Designing a minibinder against a Chloroflexi LuxR-type HTH protein

The starting design is a 70-residue, four-helix minibinder modelled on a largely helical surface of an HTH luxR-type domain-containing protein from Chloroflexi bacterium RBG_16_64_32. All structures and binding effects here come from computation, not experiment.

Target sequence: MGLSFFGRNRETTEASPTDAASTDKRYKAYFPRLFTYVRSCVGGDMRAQDIAVEAFTRAFSRAGDSHEDRFRTVLFRTARRLCRPALKDGNASNGDALNAREREVISLVFDAGLTRNQIASLFRIRETTVGALLMSGLRKLKDQTSPAVAAAYLQMV

Starting design: DLKEALKEPLKGFINNAAYLQSDEAIEIVKELIEIVEENDDEKALKKIEEKIQKLSDYQKAKLSAIIISA

Folding the sequences together gives this model.
């Protein structure tokens, strides 16, 4: 007969310690990666904080009880949606060789640490397409960036 | 109120990421450039994913400034 959710009908008359610990663990697991991704999208620390917190708030509301894969997907889709105005406005990057999809895939790999499979699920595209976007974008960046240029940027920070 | 509580760990993360050593980040960039020169894309992609999996969140944040800003 399957499991029944009598807790659902009772609307959590008390917060479960396991639920609170699970929520805190998920927040700590994802907030640095989500923030870094959002900051790359919008370019400002304060704006990125507000968007990251909003994305978490919505993801916990919509998918807090879900398995990790679904929660991660909802979280990053929500953040991506919140960043969408900045993505369209923000960047003709210097050199203009890097298209928006390549930039986003690179950011999800390097900022958020997502695998090709996770990004493919996020975008609802094939993993091989993610791989092609990643390699195409990285080759463009290699042509624009040398180790000496990278060192100069790091010293400016 | 929840939103304010969530902001405190983020502020700590941002401050700590600013102090990551530049020399370490430069070496990681050099390694990534070498990987991108692989002719076998699948081999390159696997190496990239393995490298990224081993990085801390602070290392990723520092690299983000280099790679995306370029």
């Amino acid at each position: 007969m399957g499991l029944s959710f009598f807790g659902r009908n009772r609307e959590t008359t008390e917060a479960s310690p396991t639920d609170a610990a699970s929520t805190d663990k998920r927040y700590k697991a994802y907030f640095p990666r989500l923030f870094t991704y959002v900051r790359s999208c919008v370019g400002g620390d304060m704006r990125a904080q507000d968007i990251a917190v909003e994305a978490f708030t919505r993801a916990f509301s919509r998918a807090g009880d879900s398995h990790e894969d679904r929660f991660r997907t909802v979280l990053f889709r929500t953040a991506r949606r919140l960043c969408r105005p900045a993505l369209k406005d923000g960047n003709a990057s210097n050199g203009d060789a890097l298209n928006a999809r390549e930039r986003e895939v690179i950011s999800l790999v390097f900022d958020a640490g997502l695998t090709r499979n996770q990004i493919a699920s996020l975008f609802r595209i094939r993993e091989t397409t993610v791989g092609a976007l990643l390699m195409s974008g990285l080759r463009k960046l290699k042509d624009q960036t040398s180790p000496a240029v990278a060192a100069a940027y790091l010293q400016m920070v | 109120d929840l939103k304010e509580a969530l902001k405190e760990p983020l502020k700590g993360f941002i401050n700590n990421a600013a102090y990551l050593q530049s020399d370490e980040a430069i070496e990681i960039v050099k390694e990534l450039i070498e990987i991108v020169e692989e002719n076998d894309d699948e081999k390159a992609l696997k190496k990239i994913e393995e490298k990224i999996q081993k990085l801390s969140d602070y290392q990723k944040a520092k690299l983000s400034a280099i790679i995306i800003s370029a």

Binder helix 1 lies along the target's aromatic Y27, F31 and F35. Helices 2 and 3 cover the target from M135 to L154 and reach its R116, while helix 4 runs past target R39, S40 and F110. Each candidate is compared with the working design, the best one so far. Mutations always refer to binder residues.

Candidate 1. E38N leaves predicted affinity about the same. Neither side chain at this loop position makes steady contact with the target, which probably explains why the charge is dispensable. The mutation is not kept.

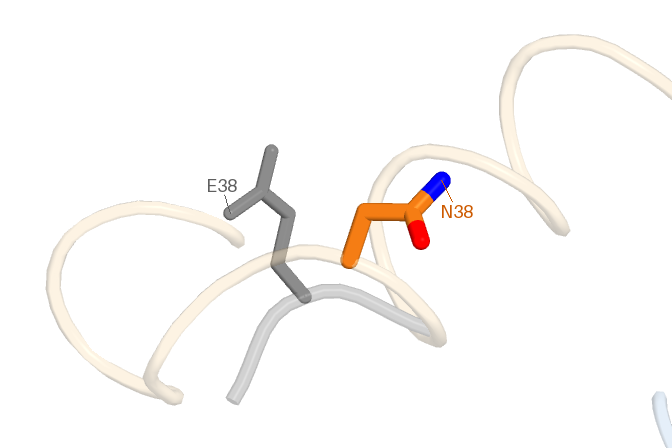
E38N, with no target residue near enough to draw; close-ups show old side chains in gray, new ones in orange and target residues in blue. Only one of the repeated predictions is pictured each time, with dashes for its possible hydrogen bonds; the discussion ignores those that don't recur across predictions.

Candidate 2. D41S, I52F and I67L together are predicted to diminish binding, and no reliable pose emerges. In the working design, D41 forms a salt bridge with target R139, I52 rests on target V109 and F110, and I67 also touches F110. Serine gives up the charge and phenylalanine may crowd the site, but their effects cannot be separated.

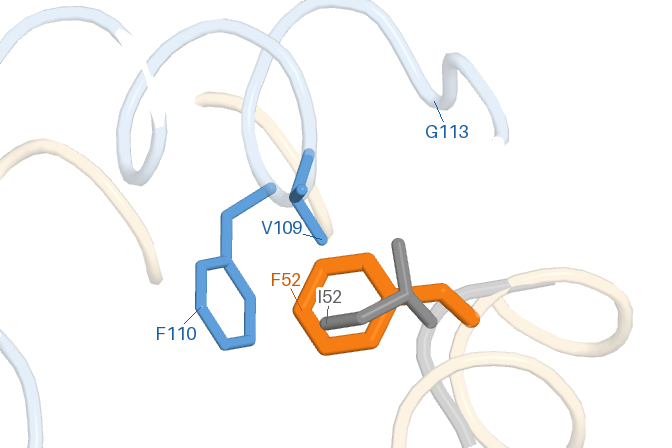
I52F beside target V109, F110 and G113.

Candidate 3. With K7Y, E49K and S64V, computed binding goes down sharply. The binder's placement becomes uncertain, so only the old contacts offer clues: K7 pairs with target D50, E49 with target R116, and S64 hydrogen-bonds to target S40 and D111. All three side chains lose the chemistry for those interactions, and K49 would put like charges together.

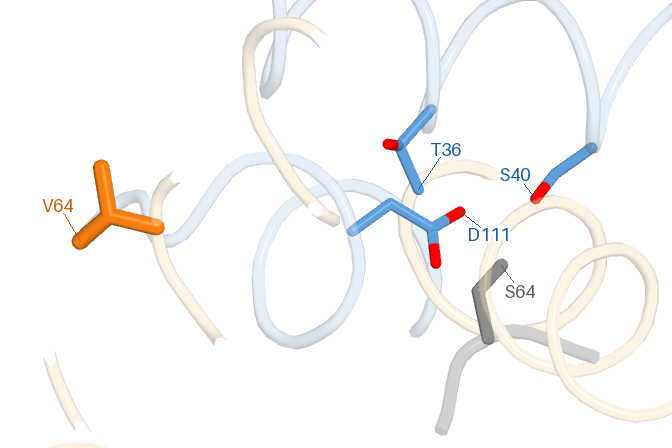
S64V, overlaid on the working design's pose, with target T36, S40 and D111.

Candidate 4. For F13V with S64R, predicted affinity is much lower, with no dependable model of the complex. F13 ordinarily nestles against target F31, P32 and F35, a patch that valine would cover less fully. Arginine may also be too large for the space serine occupies.

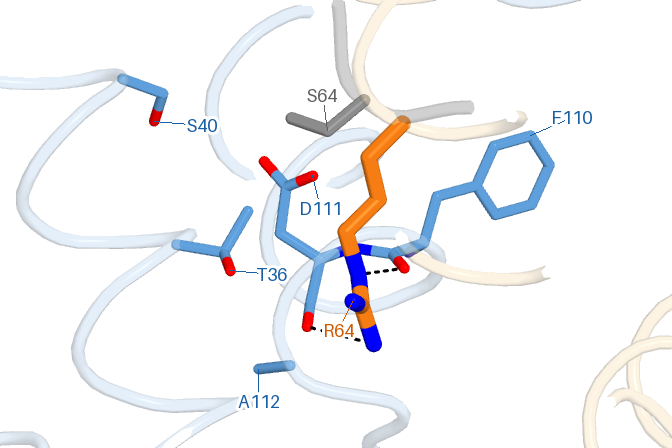
S64R among target T36, S40, F110, D111 and A112.

Candidate 5. L45Y plus S64A is predicted to diminish binding greatly, and the binder finds no convincing position. L45 fits among target R116, G131, L134 and M135, where a tyrosine ring may lack room. Alanine, meanwhile, removes the hydrogen-bonding hydroxyl of S64. Either could be responsible.

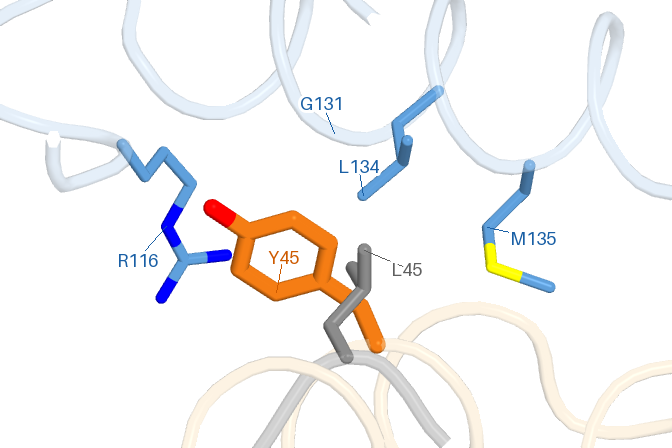
L45Y with target R116, G131, L134 and M135.

Candidate 6. D41N makes no appreciable difference to computed binding. Asparagine still leans on target M135 and replaces the salt bridge to target R139 with a hydrogen bond, and binder E38 gains a backbone hydrogen bond to that arginine. A neutral polar partner seems sufficient here. The starting sequence remains the working design.

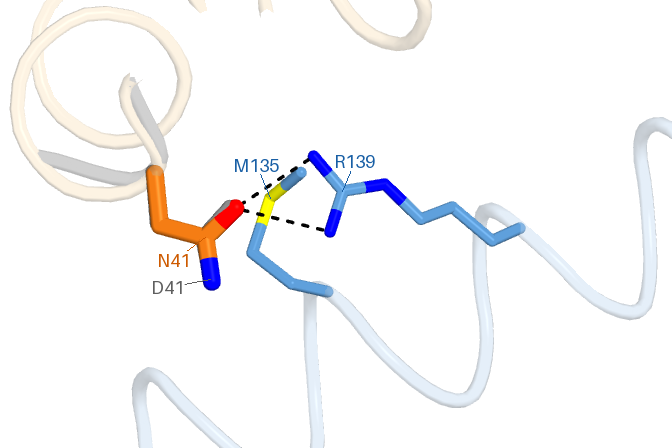
D41N next to target M135 and R139.

Candidate 7. With P9E and I33L, predicted affinity increases. E9 keeps proline's contact with target Y27 but not F31, and L33 keeps target K142 but not P147. Elsewhere, binder L6 gains target F31 as binder F13 loses it, and binder E37 forms a salt bridge with K142. Removing a proline may steady helix 1, though the contacts alone do not settle the cause. Both mutations enter the working design.

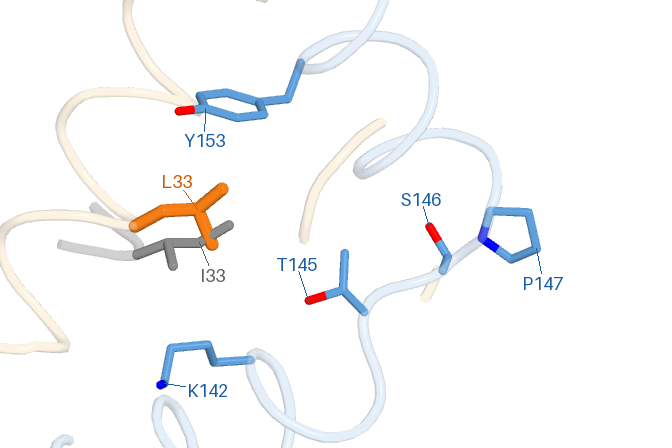
I33L near target K142, T145, S146, P147 and Y153.

Candidate 8. Computed binding goes down with E9F, K46M and E49D. F9 spreads over target Y27, F31 and P32, and position 46 only grazes target R116 before and after. The shorter D49 retains the salt bridge to R116 but loses the packing and the hydrogen bond to its backbone, and binder E42 loses its own bridge to R116. A looser hold on that arginine plausibly outweighs the added aromatic contact.

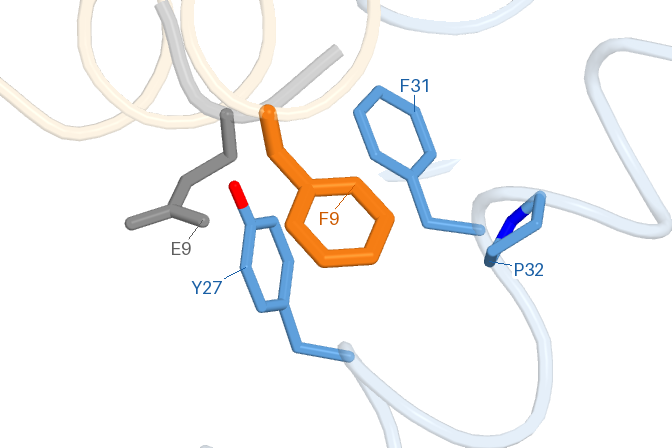
E9F against target Y27, F31 and P32.

Candidate 9. N15E and I68N leave predicted affinity essentially unchanged. Position 15 stays clear of the target. Position 68 trades packing on target I106 and S107 for packing and a hydrogen bond at target S40, apparently an even exchange. Neither mutation is adopted.

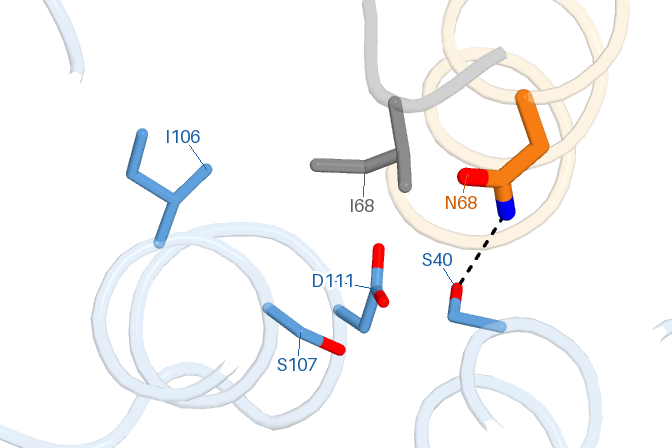
I68N with target S40, I106, S107 and D111.

Candidate 10. After L10M and L45D, predicted affinity decreases steeply and no trustworthy pose remains. L10 sits on target F31, F35 and Q49, and methionine is a fairly conservative substitute. Aspartate at 45 is the likelier culprit, since it would put a charge against the nonpolar target L134 and M135, but it is not tested alone.

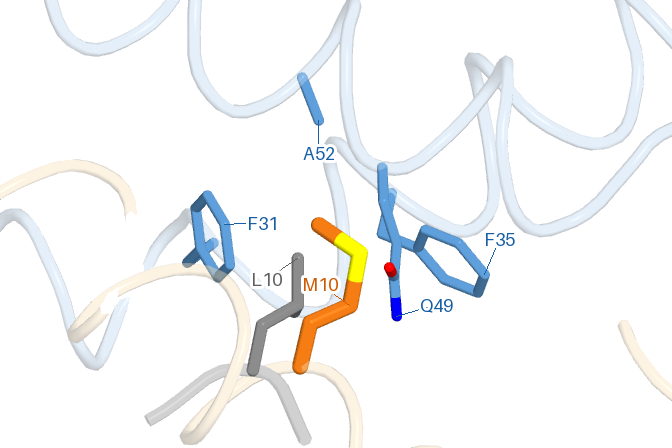
L10M beside target F31, F35, Q49 and A52.

Candidate 11. E9D with V29I has little effect on computed binding. D9 keeps target Y27 and adds hydrogen bonds to target S4 and the backbone of F5. I29 just brushes target V149, whereas valine has no steady contact. The new bonds involve the target's N-terminal end, which may be too mobile to contribute much. The working design is unchanged.

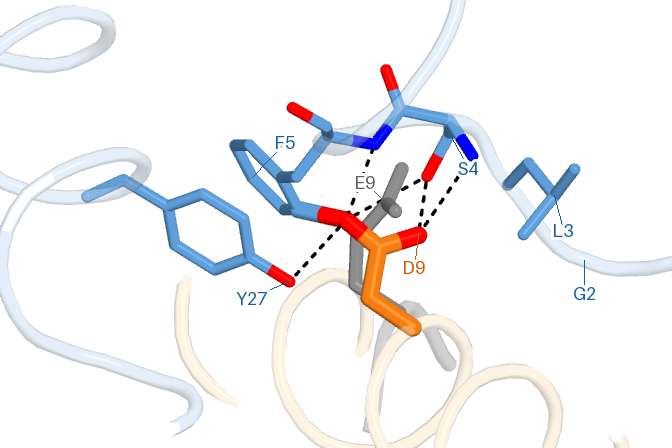
E9D with target G2, L3, S4, F5 and Y27.

Candidate 12. I14L, V29Y and I52A are predicted to boost binding substantially. Y29 reaches where valine could not, lying against target L141, T145, P147 and A150 and hydrogen-bonding to the T145 backbone. L14 keeps target F35, and A52 still meets target V109 and F110 despite its smaller size. Binder I26 and L32 also gain nonpolar contacts, while a few are lost elsewhere. Tyrosine is the most visible explanation, though the smaller residue at 52 might let the helices settle closer. All three are carried forward.

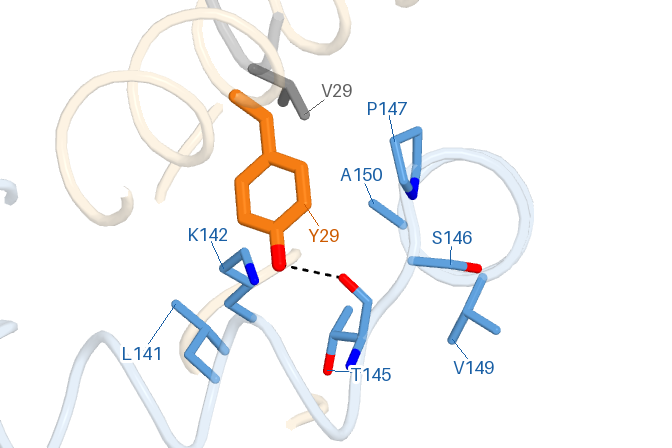
V29Y among target L141, K142, T145, S146, P147, V149 and A150.

Candidate 13. Predicted affinity holds steady with S22I. Isoleucine keeps target L154 and adds Q155, while binder L63 loses target F110 and binder S64 loses its hydrogen bond to target D111. These changes may cancel out, and serine stays.

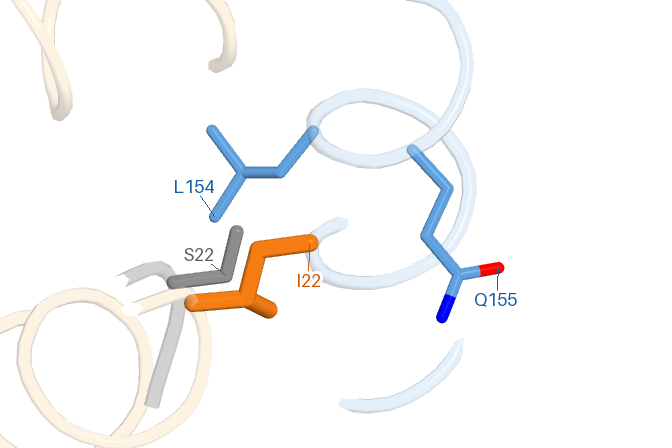
S22I beside target L154 and Q155.

Candidate 14. With A61Y, computed binding goes up. Alanine offers only a backbone hydrogen bond to target R39, whereas tyrosine packs against target F35 and R39 and also hydrogen-bonds to the arginine. An aromatic ring with a polar tip suits this mixed surface, and evidently outweighs binder K60 losing touch with target F110. This single mutation joins the working design.

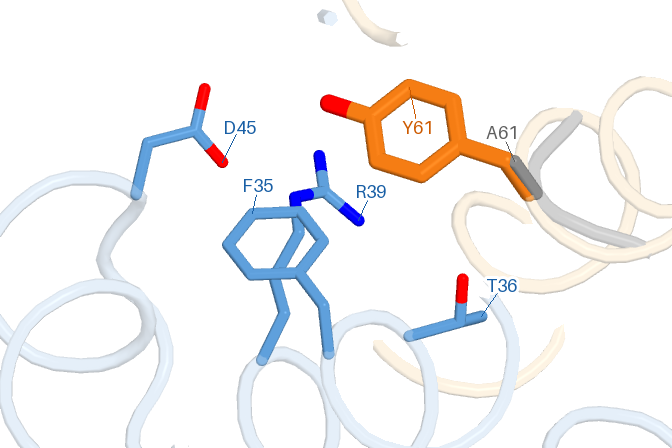
A61Y with target F35, T36, R39 and D45.

Candidate 15. For K60L with S64E, predicted affinity is far lower. L60 keeps target R33 and adds F110, and binder D57 gains a salt bridge to R33. E64 loses serine's hydrogen bond to target R39 and presses on target T36, S40 and D111. Confining one carboxylate beside another is probably costly, although K60L may share the blame.

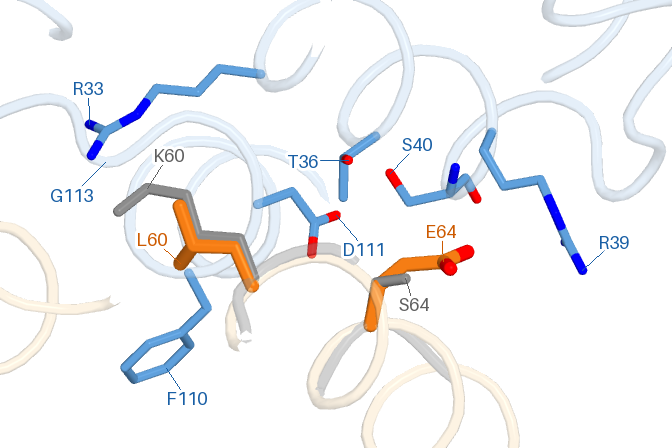
S64E and K60L with target R33, T36, R39, S40, F110, D111 and G113.

Candidate 16. L45R with A52S is predicted to diminish binding severely, leaving no credible pose. Arginine would bring a long, positive side chain into leucine's site beside target R116, L134 and M135. Serine would add a hydroxyl where alanine touches target V109 and F110. Both put polar groups on nonpolar contacts.

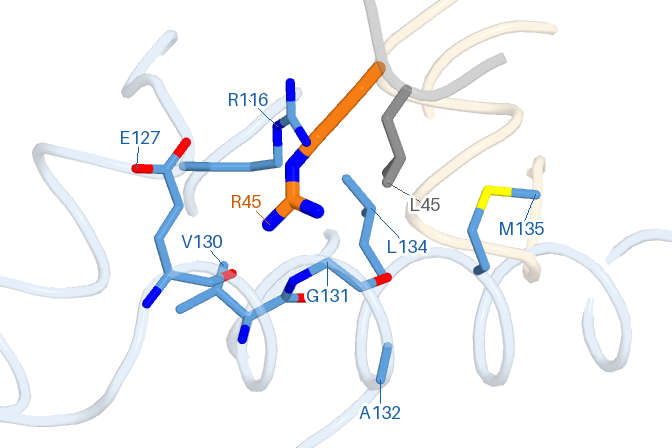
L45R, overlaid on the working design's pose, with target R116, E127, V130, G131, A132, L134 and M135.

The best design overall is candidate 14, carrying P9E, I14L, V29Y, I33L, I52A and A61Y. Its predicted affinity is much higher than the starting design's, and its interface is modelled with confidence.

Final design: DLKEALKEELKGFLNNAAYLQSDEAIEIYKELLEIVEENDDEKALKKIEEKAQKLSDYQKYKLSAIIISA

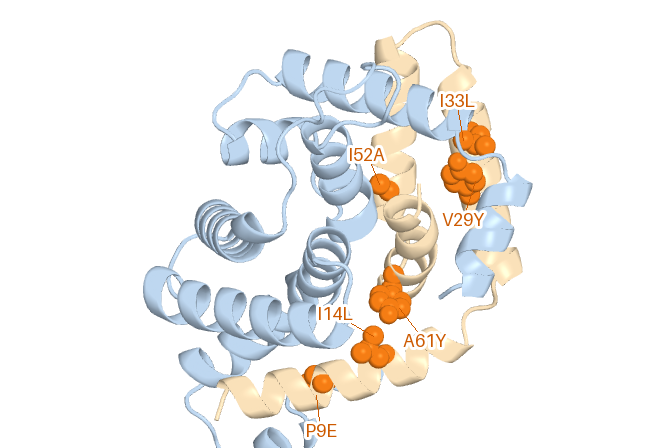
The whole final complex, with the target in pale blue, the binder in pale orange and side chains that differ from the start as orange spheres.

For this target, the predictions favor broad nonpolar coverage with well-placed polar partners. Binder L6, L10, F13 and L14 cover the target's aromatic patch from Y27 to F35, while L32, I48, A52 and I67 gather around target F110. Tyrosine suits binder position 29, against target L141 to A150, and position 61, against target F35 and R39; only the latter is tested alone. Glutamate at 49 holds target R116, and either aspartate or asparagine at 41 serves target R139. Binder positions 15, 22, 38 and 68 tolerate the substitutions tried.

The predictions also favor keeping leucine at binder position 45 and serine at 64. Every candidate that replaces either fares much worse, although each carries other mutations too. With that same caveat, the changes to avoid are charge or aromatic bulk at 45, larger side chains or loss of the hydroxyl at 64, a shortened or positive residue at 49, and a bulky aromatic or polar residue at 52.